Biochemist: The target is a DUF4258 domain-containing protein from a Candidatus Woesearchaeota archaeon, possibly just one domain of it: MGDIYFEGKQIVIKVHAIKRARQRNIAFPDHVFTVLKTGKVYRFGKQGIKFISRSKRGSIICVGEDLGQVIIIKTIERGN

The starting binder is an antibody Fv: VH: QVQLVQSGAEVKKPGASVKVSCKASGYTFTEFFYHWVRQAPGQGLEWMGWIYPSSGKTNYTQMFQGRVTMTRDTSISTAYMEVSRLRSDDTAVYYCARPASKKQPGFIMGVWGKGTTVTVSS VL: QSALTQPPSASGSPGQSVTISCTGTSSDVEDLDFASWYQQHPGKAPKLMIYEVSKRPSGVPDRFSGSKSGNTASLTVSGLQAEDEADYYCSSLASSGDNVFGGGTKLTVL

How does it sit?

Structural biologist: Structures and outcomes here are all computed, with nothing measured in an assay. Numbering runs sequentially along each chain. Heavy-chain Phe33 and Trp50 rest against the target's Gly68 and Gln69, while CDR-H3 reaches Tyr5, Val12 and Val70. Light-chain Phe34 covers target Val12, Lys14 and Ile72, and light-chain Glu30 and Asp31 form salt bridges with Lys74 and Lys14.

Biochemist: Do heavy-chain K102R and G106N together make it a weaker binder?

Structural biologist: Plainly stronger, the prediction says. Both lie in CDR-H3. Arg102 keeps the lysine's contacts with target Tyr5 and adds a backbone hydrogen bond to Gln10. Gly106 only grazed target Gln10 and Gln69, whereas Asn106 packs against and hydrogen-bonds with both. Light-chain Asn99 also gains a bond to Gln69. This pair alone can't apportion the credit, but it gives us the working design.

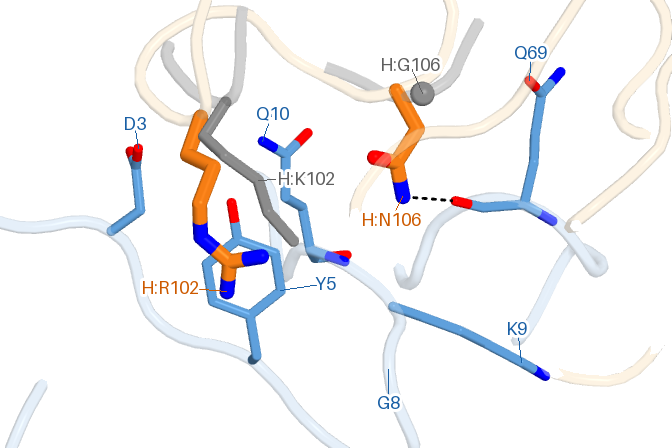
Heavy-chain K102R and G106N near target Tyr5, Gln10 and Gln69, with old side chains gray, new ones orange and target residues blue. Each close-up shows one of several predicted models, with close polar atoms joined by dashes; the text counts only contacts that most of the models share.

Biochemist: What happens to affinity with light-chain D33M?

Structural biologist: Predicted affinity rises, and the substitution stays. In CDR-L1, Asp33 lay against target Lys14 and bonded to the Val15 backbone; methionine merely brushes Val12 and Lys14. Elsewhere, heavy-chain His35 gains a hydrogen bond to Gln69, and Asn106 trades packing on Gln10 for bonds to Gly8 and Gln10, although Arg102 loses its Gln10 bond. I infer that the benefit comes from the binder resettling.

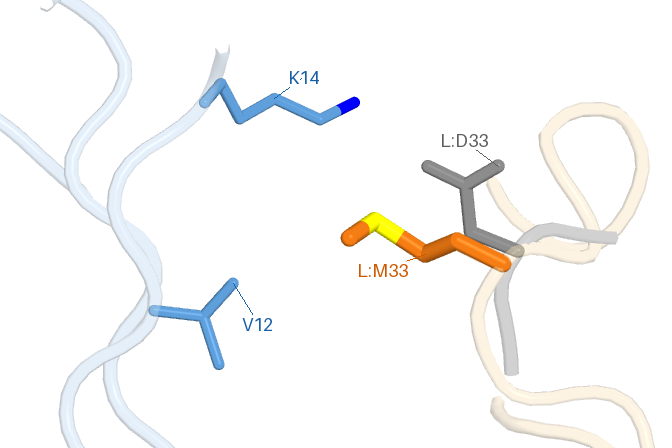
Light-chain D33M near target Val12 and Lys14, with the old binder laid onto the new pose.

Biochemist: True or false: heavy-chain P105M favors binding.

Structural biologist: True, as modelled. Proline at this CDR-H3 position now hardly reaches target Gln10, while methionine packs against Gln10 and Val70. A longer, flexible nonpolar chain probably covers that strand surface better. Met105 joins the working design.

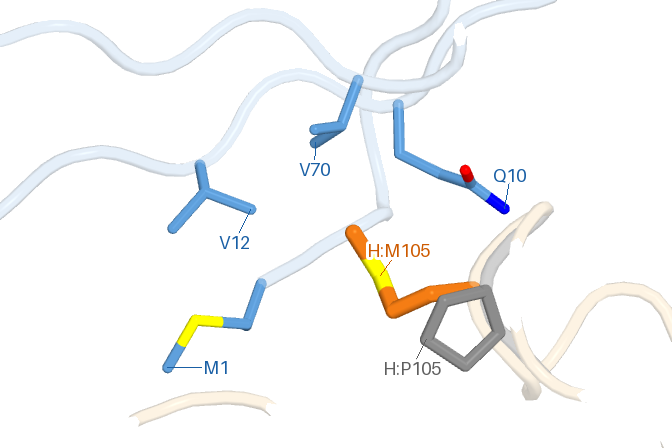
Heavy-chain P105M beside target Gln10, Val12 and Val70.

Biochemist: Imagine the working design with heavy-chain R102K and light-chain S96T. How does affinity compare?

Structural biologist: It is predicted to be comparable, so neither is kept. Lysine loses arginine's side-chain hydrogen bond to target Tyr5 but retains the packing and backbone bond. In CDR-L3, threonine skims target Gln47 and Leu67 just as serine does.

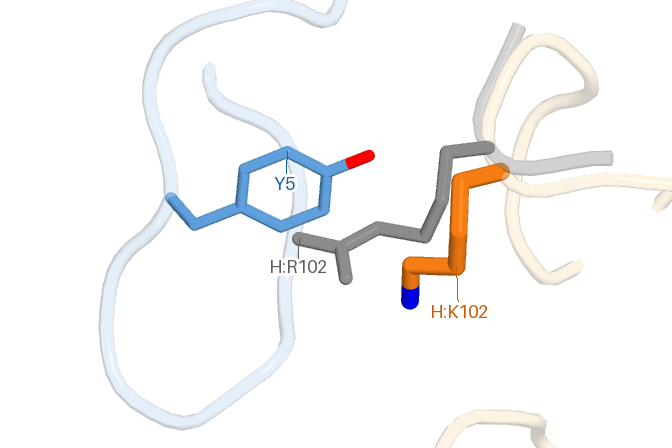
Heavy-chain R102K beside target Tyr5.

Biochemist: Does the binder attach better after heavy-chain E31D?

Structural biologist: No, about as before in the prediction. Neither acid at this CDR-H1 position makes a lasting target contact, so shortening it has little to affect. Glu31 stays.

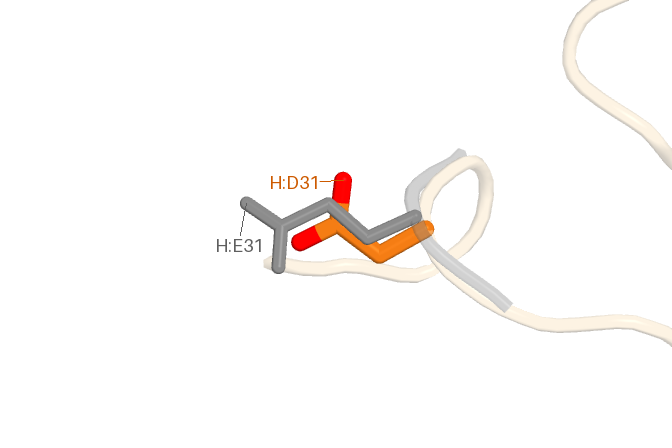
Heavy-chain E31D, with no target residue close enough to draw.

Biochemist: Does heavy-chain N106G weaken binding?

Structural biologist: Yes, predicted binding is far weaker, so Asn106 stays. Its amide bonds to the target's Gly8 and Gln69 backbones and to Gln10, while glycine just brushes Gln69. Heavy-chain Met105 picks up a backbone bond to Gln10, but Gln104 loses one, and Arg102 no longer packs on Tyr5. The asparagine seems to hold the surrounding loop in place.

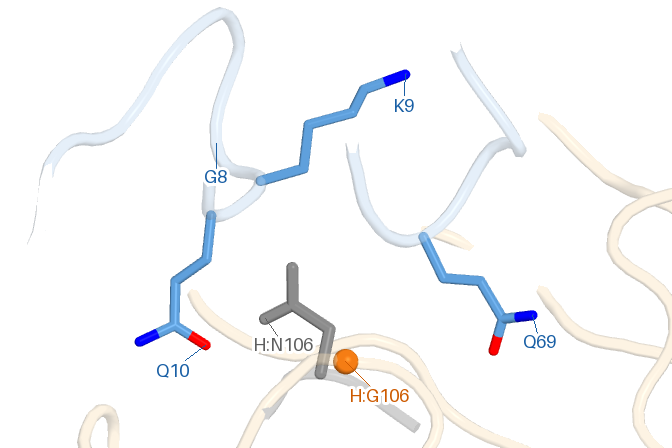
Heavy-chain N106G near target Gly8, Gln10 and Gln69.

Biochemist: What do light-chain S96L and N99F do to affinity?

Structural biologist: Computed affinity plainly falls, and both are dropped. Leu96 remains as peripheral as serine. Phe99, also in CDR-L3, cannot make asparagine's hydrogen bond to target Gln69, and heavy-chain His35 loses its bond there too. Light-chain Leu93 gains packing on Leu67, apparently too little to compensate. I suspect the lost bonds, though Phe99 is not examined alone.

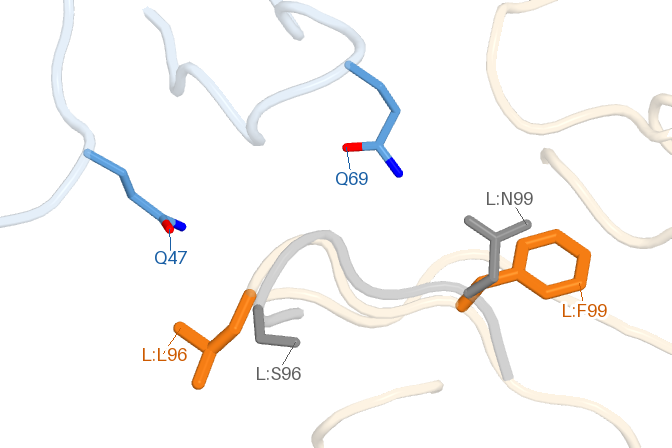
Light-chain S96L and N99F near target Gln47 and Gln69.

Biochemist: True or false: heavy-chain R102K with M105L favors binding.

Structural biologist: False; modelled binding is essentially unaffected, and the working design stands. Lys102 again keeps the packing and backbone bond to target Tyr5. Leu105 packs on Gln10 and Val12 instead of Gln10 and Val70, suggesting that either aliphatic chain can serve this patch.

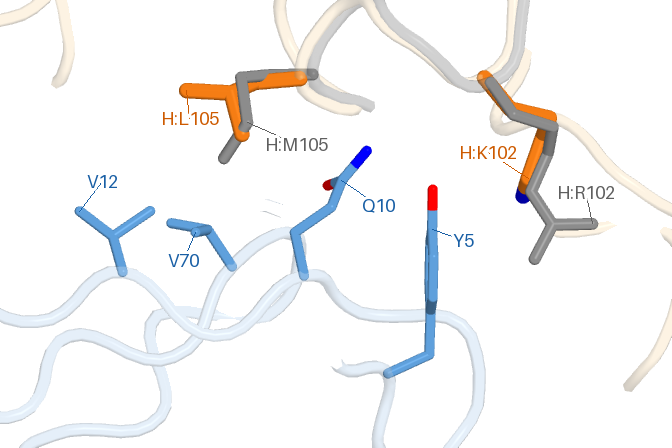
Heavy-chain R102K and M105L near target Tyr5, Gln10, Val12 and Val70.

Biochemist: Imagine light-chain S96T by itself. How does that compare?

Structural biologist: Expected affinity is roughly unchanged. Both residues only skirt target Gln47 and Leu67, so the added methyl finds little to pack against. Ser96 remains.

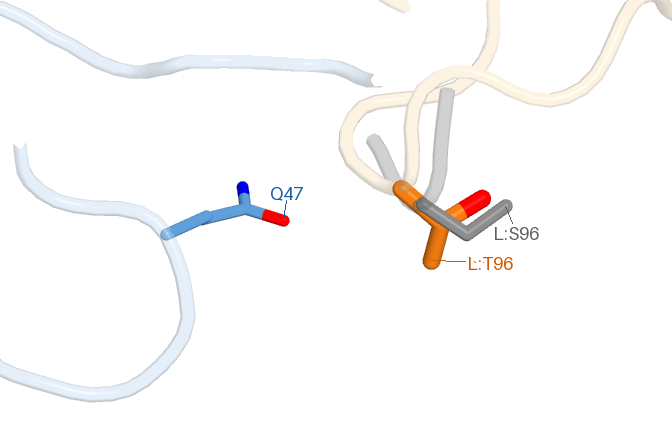
Light-chain S96T near target Gln47.

Biochemist: Does heavy-chain N106Y make it attach better?

Structural biologist: No, it is predicted to attach far less well, and is set aside. This design has no reliable placement, so I can't describe its contacts. Presumably a bulky ring cannot reproduce asparagine's close bonding among target Gly8, Gln10 and Gln69.

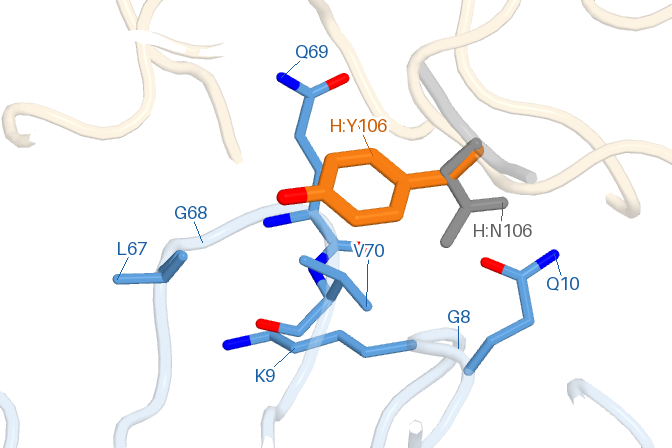
Heavy-chain N106Y laid onto the earlier design's pose, near target Gly8, Gln10 and Gln69.

Biochemist: Is binding weaker with heavy-chain S55N?

Structural biologist: Just equivalent, by prediction. Neither serine nor asparagine at this CDR-H2 position consistently touches the target, and we keep Ser55.

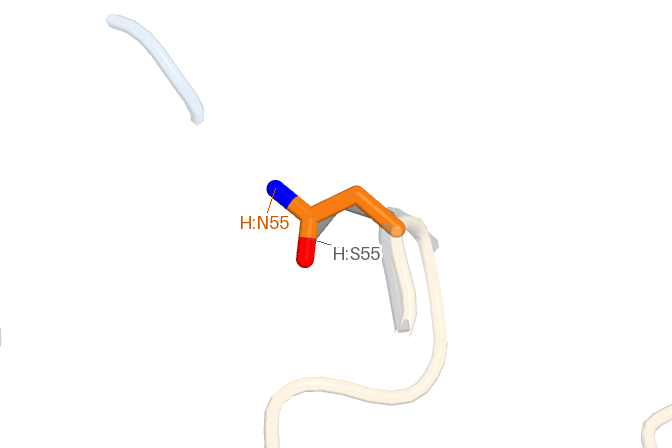
Heavy-chain S55N, with no target residue within drawing range.

Biochemist: What happens with heavy-chain N106D and light-chain L93I?

Structural biologist: Predicted affinity drops sharply, with no trustworthy pose, and neither is adopted. Leu93, in CDR-L3, only grazes target Gln69 and Val70. Aspartate has asparagine's shape but is charged and lacks its side-chain hydrogen-bond donor, which should suit backbone carbonyls poorly. That is a plausible cause, but isoleucine may contribute.

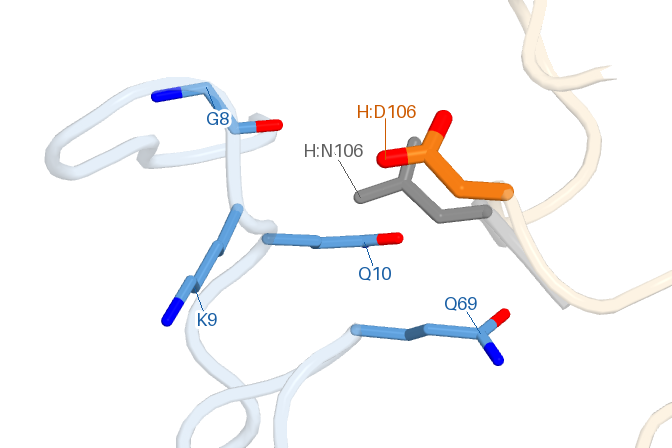
Heavy-chain N106D near target Gly8, Gln10 and Gln69.

Biochemist: True or false: heavy-chain Q104H with M105F favors binding.

Structural biologist: False; the pair is predicted to disfavor it strongly and is discarded. In the working design, Gln104 bonds through its backbone to target Gln10, and Met105 lies against Gln10 and Val70. The new design's position is too uncertain to read contacts from. Adjacent rings might crowd the strand or reshape CDR-H3, but I can't single out either.

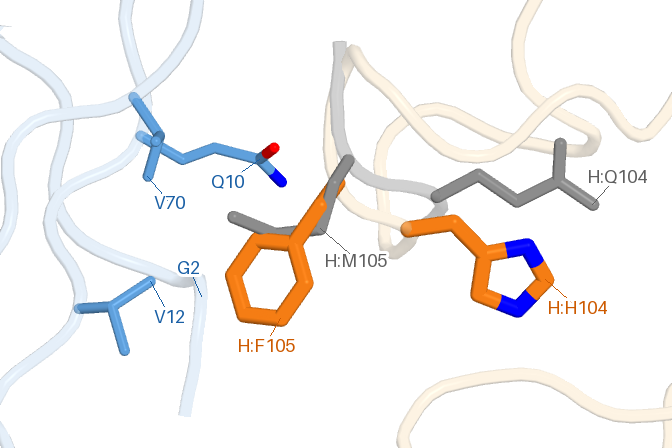
Heavy-chain Q104H and M105F near target Gln10, Val12 and Val70.

Biochemist: Imagine heavy-chain R102K alone. Where does affinity land?

Structural biologist: At a comparable predicted level, so Arg102 stays. Lysine still packs on target Tyr5, here without either hydrogen bond. That suggests those bonds matter little, and that Asn106 supplied most of the gain when it arrived alongside arginine.

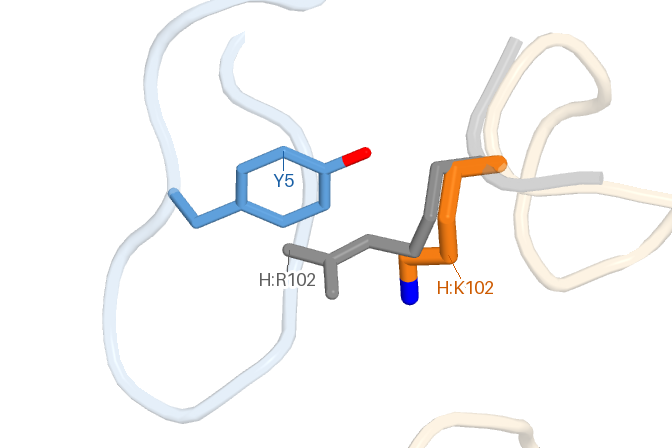
Heavy-chain R102K against target Tyr5.

Biochemist: Does light-chain D31N improve attachment?

Structural biologist: No, the model has it about as before, and Asp31 is retained. Its starting salt bridge to target Lys14 is already absent from the working design, and asparagine finds no stable partner either.

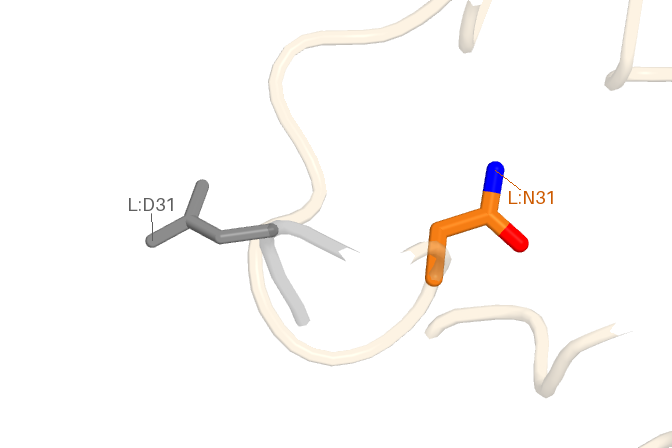
Light-chain D31N, with the old binder laid onto the new pose and no target residue near enough to draw.

Biochemist: Which design is best overall?

Structural biologist: The one carrying heavy-chain K102R, P105M and G106N with light-chain D33M: VH: QVQLVQSGAEVKKPGASVKVSCKASGYTFTEFFYHWVRQAPGQGLEWMGWIYPSSGKTNYTQMFQGRVTMTRDTSISTAYMEVSRLRSDDTAVYYCARPASRKQMNFIMGVWGKGTTVTVSS VL: QSALTQPPSASGSPGQSVTISCTGTSSDVEDLMFASWYQQHPGKAPKLMIYEVSKRPSGVPDRFSGSKSGNTASLTVSGLQAEDEADYYCSSLASSGDNVFGGGTKLTVL

It is predicted to bind far better than the start, with moderate confidence in its interface.

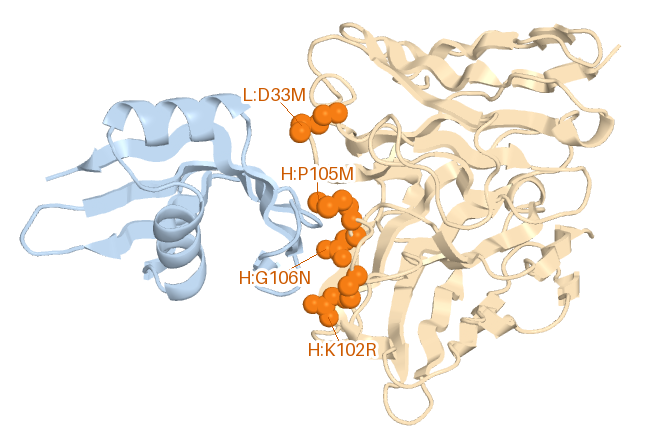
The whole final complex, with the target pale blue, the binder pale orange and side chains that differ from the start as orange spheres.

Biochemist: So what does this target want from a binder?

Structural biologist: The predictions favor a small, neutral amide at heavy-chain 106, bonding with target Gly8, Gln10 and Gln69. Gln69 is the hub, also taking hydrogen bonds from heavy-chain His35 and light-chain Gly97 and Asn99, and packing against heavy-chain Phe33, Trp50 and Phe107. Heavy-chain 105 suits methionine or, apparently, leucine over the Gln10 strand, and 102 takes arginine or lysine against Tyr5. Light-chain Phe34 covers Val12 and Ile72, and methionine is preferred to aspartate beside it at 33.

Conservative substitutions at heavy-chain 31 and 55 or light-chain 31 and 96 offer little. The predictions argue against glycine or tyrosine at heavy-chain 106. Less certainly, since each comes with a second substitution, they also argue against aspartate there, rings at heavy-chain 104 and 105, and phenylalanine in place of light-chain Asn99.